# Fitting a minibinder to a TIGR03067 domain

A tyrosine sits on one strand of the target, two places along from a tryptophan and just before a loop of acidic side chains. The target is a TIGR03067 domain-containing protein from Spirochaetia, possibly a single domain of it, and its partner is a helical minibinder of 93 residues. All structures and binding effects described here are computed, not measured.

Target sequence: MGGGPQSDQETPLVPVPESLEERYLGHWSQGEDSECSISLIIERNDAGELTFRLSGARTAVSGHANATEQWIYLDEVASANFDASAGVLVFRNQGGPDNEPAISECDEKVIVLVPGKR

Starting binder: LRRRLRRRLRRRLRRRLFRILMKILIKKGVDINPNLFEVIKKFLTKFAKAILDGKLGEENFEEIMDEAVKDHPDVDKDENIANFRELFRELQQ

Structure prediction before any mutation:
Amino acid sequence: MGGGPQSDQETPLVPVPESLEERYLGHWSQGEDSECSISLIIERNDAGELTFRLSGARTAVSGHANATEQWIYLDEVASANFDASAGVLVFRNQGGPDNEPAISECDEKVIVLVPGKR
Amino acid sequence: LRRRLRRRLRRRLRRRLFRILMKILIKKGVDINPNLFEVIKKFLTKFAKAILDGKLGEENFEEIMDEAVKDHPDVDKDENIANFRELFRELQQ
């Protein structure tokens, strides 16, 4: 998987949901500044729907993802901001209404995820 | 035992409602920011609980929305939240 898709083409006339989703596709893992082990895989299923698989040291959760231009929402359990200038996902590991963070063994509330690690 | 099952059913219902609502909002072109995301999660947690407890007709959805937005006052001014409040008022009539 060399380099990933590097399309500079913009579709100016109509929102293009697939181009919004493509920035999130792939494998993401914690950067050097984080002490937590986090892996996030974002893929399309056979129906073309965006899915995720989120893993920590002892936690694994999967489901459906919903993407906007700046955010990807992993079901109701987590969210990440796409930072286009840095090419990273700023993952928010904050608790939901039940006060359970998505990766409960990780004390960090915000983790930068970088592409390409497996 | 019974509490563990009820909690699992609530989470499953909330997830299903969440997926439906997110699809609707994205189709409408709503820019879902993290504060709106948190409000939606809080609201649907209480909404799903009301359904499973059989108390949907007894709940005041304006109060549930008020609690969901209390830490996010800018979300309470959001047009989509106003539309949800109006929808729930119609459903309670």

Each mutant carries one edit to the binder and is compared with the current lead, the best design so far.

## The binder's loop and the start of helix 2

The first edit is Asp31Glu, at a loop aspartate that only grazes the target's Thr68. In terms of predicted binding, it is a step backward from the current lead. The longer glutamate finds no lasting partner, and the backbone hydrogen bond from binder Asn33 to target Tyr73 disappears. The loop may sit less well in this pose, though the contacts do not establish the cause.

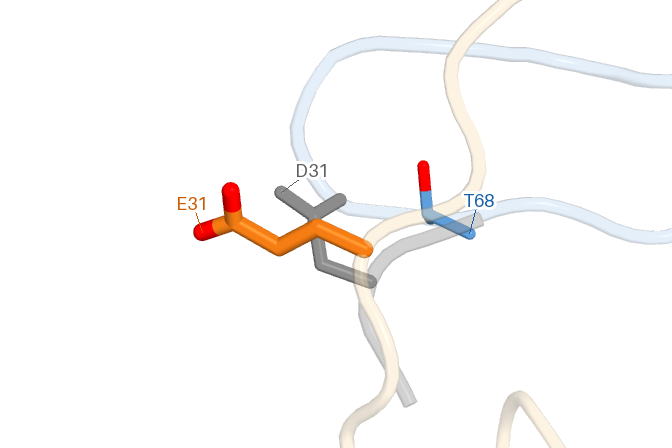
Asp31Glu beside target Thr68, with the old side chain gray, the new one orange and target residues blue. In every panel, a dashed line is a polar contact in that particular model; the description keeps to bonds found in a majority of the models.

Pro34Asp replaces a proline in helix 2 that rests against the target's Trp71 and Arg92. Predicted affinity declines. The aspartate still touches Trp71 and forms a salt bridge with Arg92, but that apparently does not repay the loss of a rigid, nonpolar ring. A charge placed against an aromatic face must give up some of its surrounding water, which can cost more than an ion pair returns.

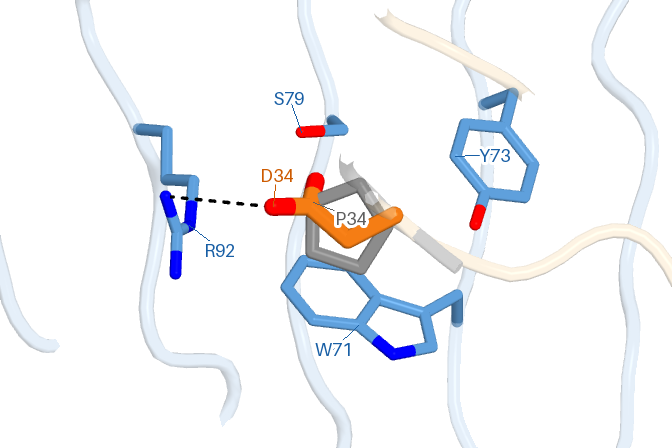
Pro34Asp with target Trp71, Tyr73, Ser79 and Arg92.

Ile32Gln alters a loop residue that meets target Tyr73 through both packing and a backbone hydrogen bond. Taken on its own, the edit appears to disfavor binding strongly, and no reliable bound arrangement is predicted. Glutamine can offer the same backbone groups, so the likely loss is the branched hydrophobic side chain against the tyrosine.

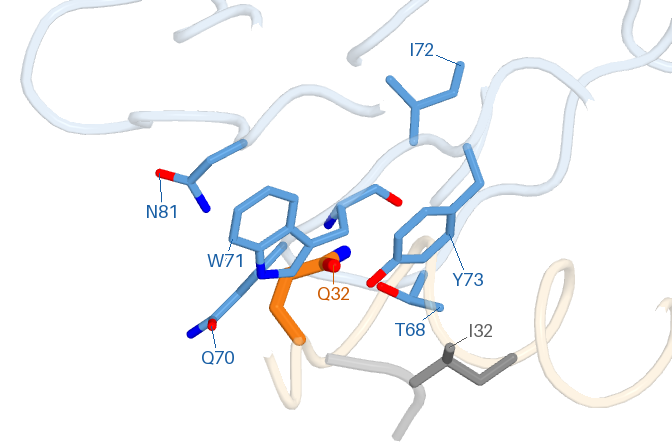
Ile32Gln, overlaid on the current lead's pose, with target Thr68, Gln70, Trp71, Ile72, Tyr73 and Asn81.

## Helix 1

Binder Arg15 lies against the target's Asp75 and Glu76 and forms a salt bridge with the latter. The thing to know about Arg15Tyr is that it is predicted to weaken the interaction greatly. The mutant has no dependable placement on the target. Tyrosine offers bulk and a hydroxyl group, but this acidic loop probably calls for a positive charge.

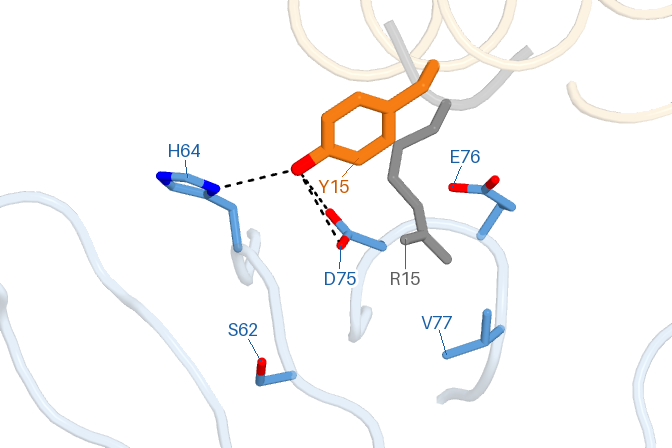
Arg15Tyr with target Ser62, His64, Asp75, Glu76 and Val77.

Next door, Arg14Asp reverses the charge of a residue that forms a salt bridge with target Asp98. The calculations indicate that it strongly disfavors complex formation, and they yield no convincing pose. An attraction has presumably become a repulsion, on a surface that also carries the target's Glu76.

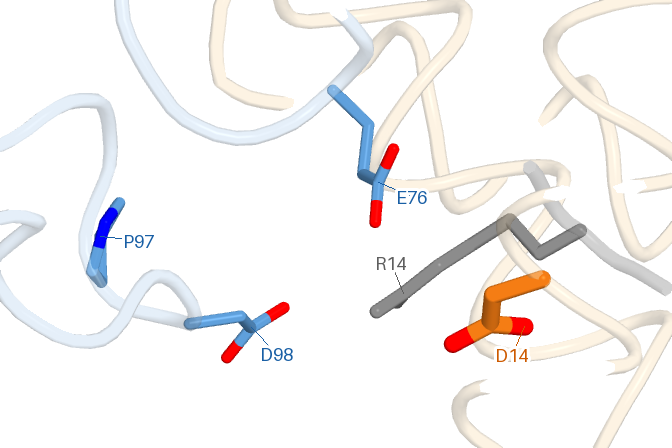
Arg14Asp with target Glu76, Pro97 and Asp98.

Met22Ile changes a side chain that packs against the target's Asn66 and Tyr73. In terms of predicted binding, it is a large improvement, and this mutant becomes the current lead. Isoleucine keeps the same partners, but the binder shifts on the target. Binder Arg15 gains a hydrogen bond to the backbone of target Ser62, binder Lys23 gains one to Asn66, and binder Ile26 settles against Thr68. In exchange, binder Asn33 loses its backbone bond to Tyr73, and binder Lys41 leaves target Pro97.

The shorter, stiffer side chain probably lets helix 1 seat more favorably. A conservative edit can therefore matter through the contacts it allows its neighbors to make. The Asn33 bond, also lost in the first mutant, is evidently dispensable in this pose.

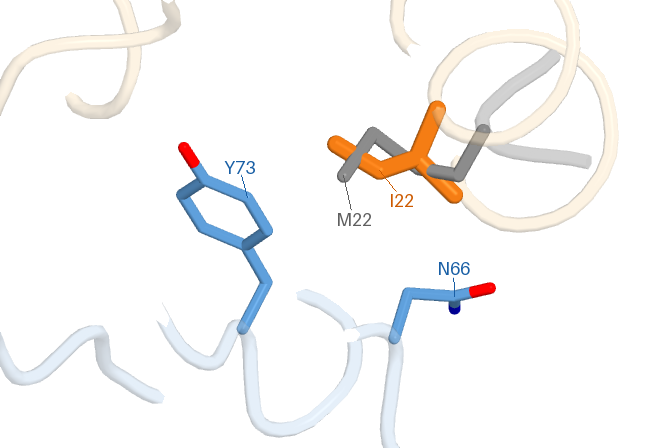
Met22Ile with target Asn66 and Tyr73.

## Helix 2 and its neighbors

With Ile22 in place, Leu36Glu alters a helix 2 residue that has no persistent contact with the target. Predicted affinity improves, and the current lead now carries Met22Ile + Leu36Glu. The glutamate makes no lasting contact either, and the changes occur elsewhere. Binder Asp31 now hydrogen-bonds to target Thr68 and packs against Trp71. Binder Ile26 trades target Tyr73 for Asn66, while binder Lys23 loses its bond to Asn66. The benefit seems indirect, perhaps a small adjustment of the nearby loop, and the contacts do not reveal how glutamate brings it about.

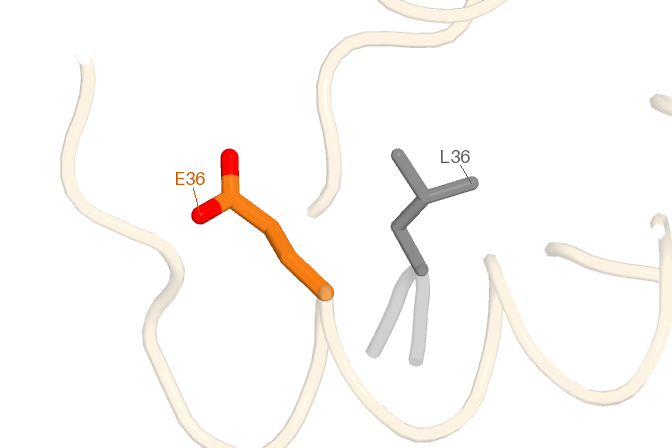
Leu36Glu, with no target residue near enough to be drawn.

Phe18Glu replaces a helix 1 ring that lies across the target's Asp75 and Glu76. Taken on its own, it appears to disfavor binding sharply, leaving no trustworthy model of the complex. Phenylalanine can cover the nonpolar parts of acidic side chains without repelling them. Glutamate gives up that broad surface and brings a like charge, and both changes probably hurt.

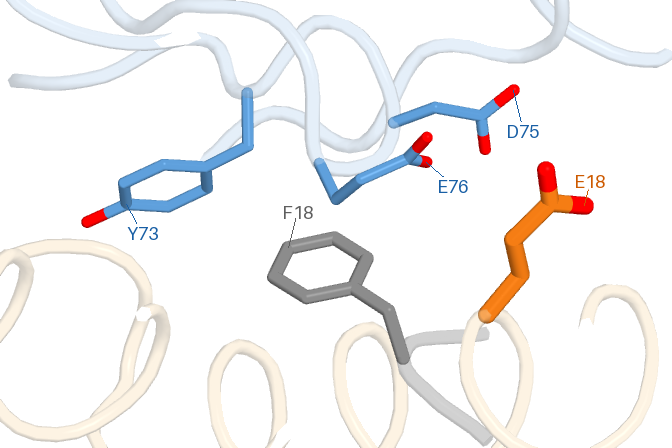
Phe18Glu, overlaid on the current lead's pose, with target Tyr73, Asp75 and Glu76.

Ile32Pro returns to the isoleucine that packs against target Tyr73 and bonds to it through the backbone. This edit is predicted to weaken the interaction severely, and the binder cannot be placed with confidence. Proline is nonpolar, but it restricts the backbone and lacks an amide hydrogen. Read alongside the glutamine mutant, this suggests that the position needs both a hydrophobic side chain and a suitable backbone shape.

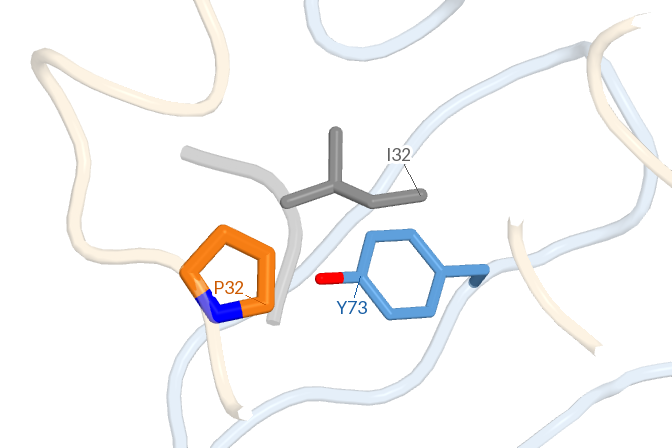
Ile32Pro with target Tyr73.

Asp31Glu is now tried in the current lead, where the aspartate hydrogen-bonds to target Thr68 and leans on Trp71. The calculations indicate that it is roughly neutral toward complex formation, so Asp31 stays. Glutamate preserves both interactions and also packs against Thr68. The same edit was unfavorable in the starting design, so the altered pose seems to accommodate the extra length. A result obtained in one background need not hold in another.

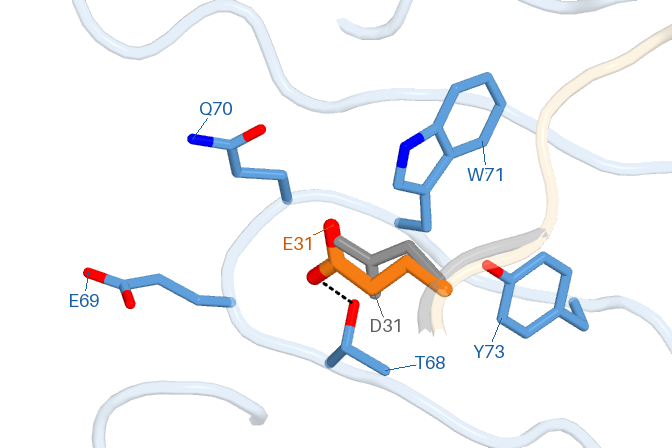
Asp31Glu with target Thr68, Glu69, Gln70, Trp71 and Tyr73.

Lys41Gln removes the charge from a helix 2 residue that only brushes the target's Glu76, Val77 and Asn99. In terms of predicted binding, it is a long step backward, even though glutamine forms a hydrogen bond to the backbone of Glu76. Lysine may contribute by attracting the acidic surface from a distance, an effect that close contacts alone would not reveal.

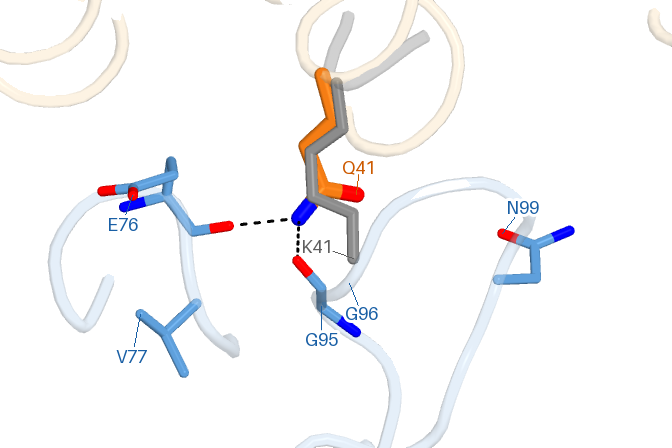
Lys41Gln with target Glu76, Val77, Gly95, Gly96 and Asn99.

Binder Phe37 spreads over the target's Tyr73, Glu76, Val77, Ala78 and Ser79. With Phe37Asn, predicted affinity falls steeply, and no credible docked arrangement emerges. A small polar amide probably cannot fill the space that the ring occupies.

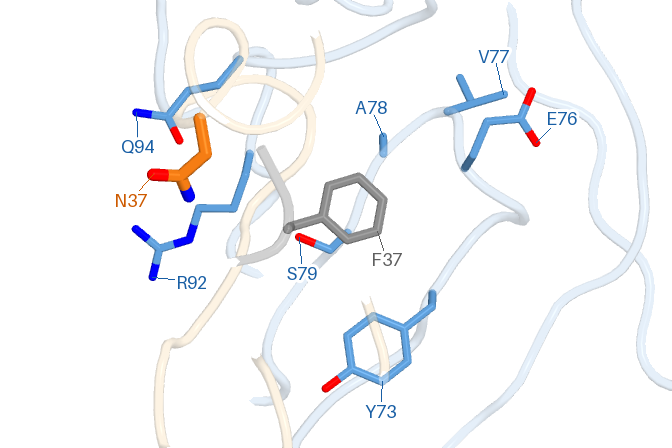
Phe37Asn, overlaid on the current lead's pose, with target Tyr73, Glu76, Val77, Ala78, Ser79, Arg92 and Gln94.

Phe37Lys puts a long, positive side chain in place of the same ring. Taken on its own, it too appears to disfavor binding strongly, and the pose is again uncertain. Although target Glu76 is close by, a complementary charge does not make up for the ring. Both substitutions point to a need for broad hydrophobic packing here.

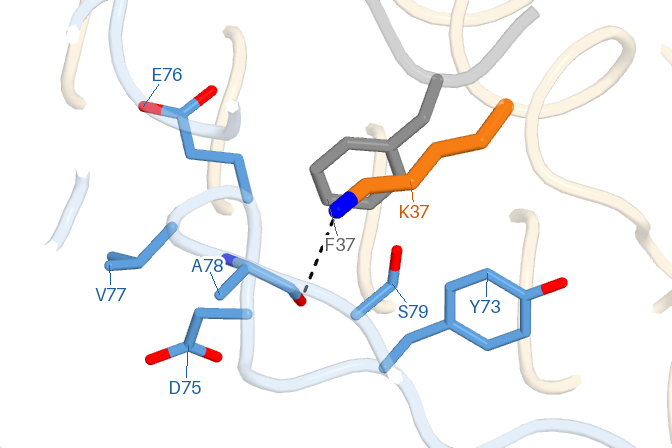
Phe37Lys with target Tyr73, Asp75, Glu76, Val77, Ala78 and Ser79.

## Helix 3, helix 1 and the loop

Glu67Asp shortens a residue in the binder's helix 3 that has no regular partner on the target. It is predicted to leave the interaction essentially unchanged and is not carried forward. The aspartate comes near the like charge of target Asp98 without evident penalty, perhaps because the position was already acidic and lies outside the main contact area.

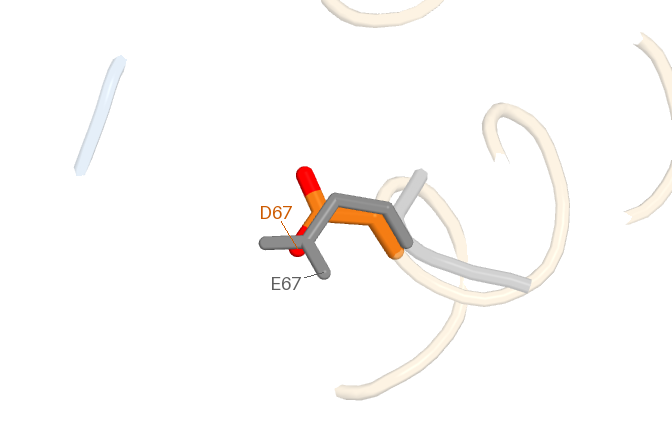
Glu67Asp, shown without target residues because none lies close enough.

Arg14Phe revisits an arginine that, in the current lead, makes only glancing contact with target Glu76. The calculations indicate that it strongly disfavors complex formation. The ring does pack against the target's Glu76 and Pro97, and binder Glu38 gains a hydrogen bond to target Gln94. However, binder Arg15 loses its bond to the Ser62 backbone, and binder Phe37 loses contact with target Val77. Aspartate and phenylalanine both remove the positive charge at position 14, which suggests that the charge matters even without a steady salt bridge.

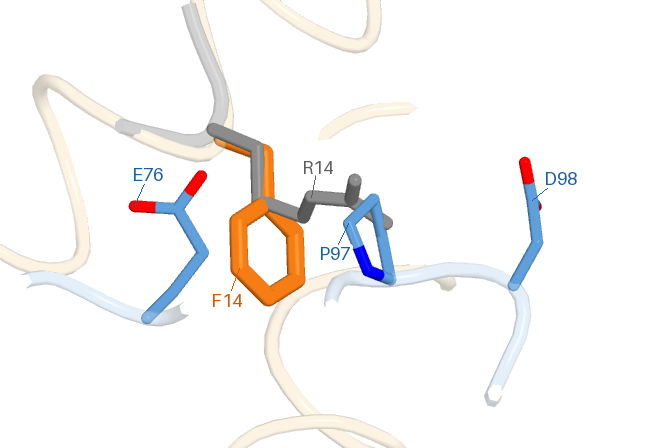
Arg14Phe with target Glu76, Pro97 and Asp98.

Asn33Asp introduces a charge at a loop residue that just reaches target Trp71. In terms of predicted binding, it is neither a gain nor a loss, and Asn33 is retained. Aspartate touches the tryptophan just as lightly, so this side chain probably contributes little to the interface.

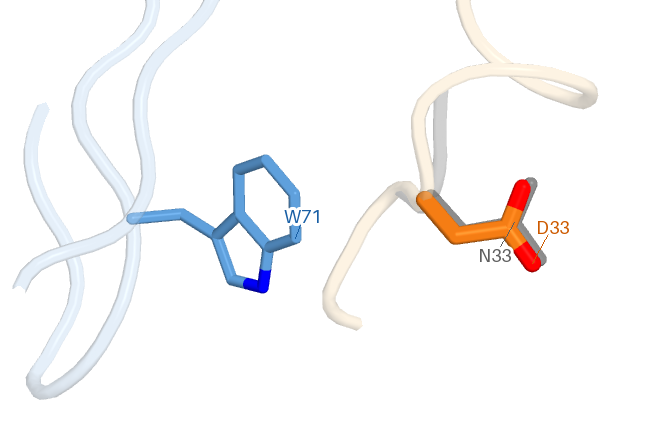
Asn33Asp with target Trp71.

Asp31Val places a nonpolar residue where aspartate bonds to target Thr68 and packs against Trp71. Predicted affinity shows no real departure from the current lead, which stays as it is. Valine keeps the Trp71 contact and gives up the hydrogen bond, while binder Lys23 regains its bond to target Asn66. These changes may offset each other, or the Thr68 bond may simply be worth little.

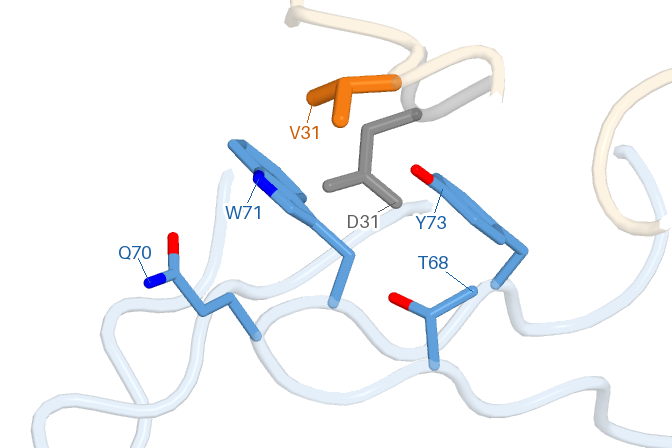
Asp31Val with target Thr68, Gln70, Trp71 and Tyr73.

## What the target wants from a binder

The best design overall is Met22Ile + Leu36Glu. It is predicted to bind far better than the starting design, and its interface is modelled with confidence.

Final binder: LRRRLRRRLRRRLRRRLFRILIKILIKKGVDINPNEFEVIKKFLTKFAKAILDGKLGEENFEEIMDEAVKDHPDVDKDENIANFRELFRELQQ

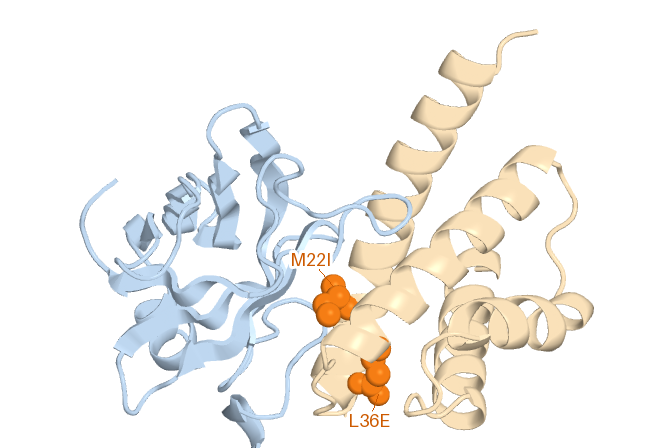
The whole final complex, with the target pale blue, the binder pale orange and the side chains that differ from the start as orange spheres.

The predictions favor hydrophobic packing around the target's Tyr73. The binder supplies it with Ile22, which does much better than methionine, with Ile32, which also makes a backbone hydrogen bond, and with the broad ring of Phe37. Binder Pro34 is preferred to aspartate against target Trp71 and Arg92.

Around the target's Asp75, Glu76 and Asp98, the predictions favor positive charge alongside an aromatic cover. Binder Arg15 forms salt bridges with Asp75 and Glu76, and the untested Arg19 pairs with Asp75, while binder Phe18 lies over both acids. Binder Arg14 and Lys41 appear important despite their light contacts. Glutamate is favored over leucine at binder position 36, apparently indirectly, and positions 31, 33 and 67 tolerate the substitutions tried in the final background.

The predictions argue against polar or charged replacements for the binder's packing residues, proline at position 32, and any loss of positive charge facing the acidic loops. They also warn against judging an edit by a single new contact, since an added salt bridge, hydrogen bond or packing surface can accompany weaker computed binding.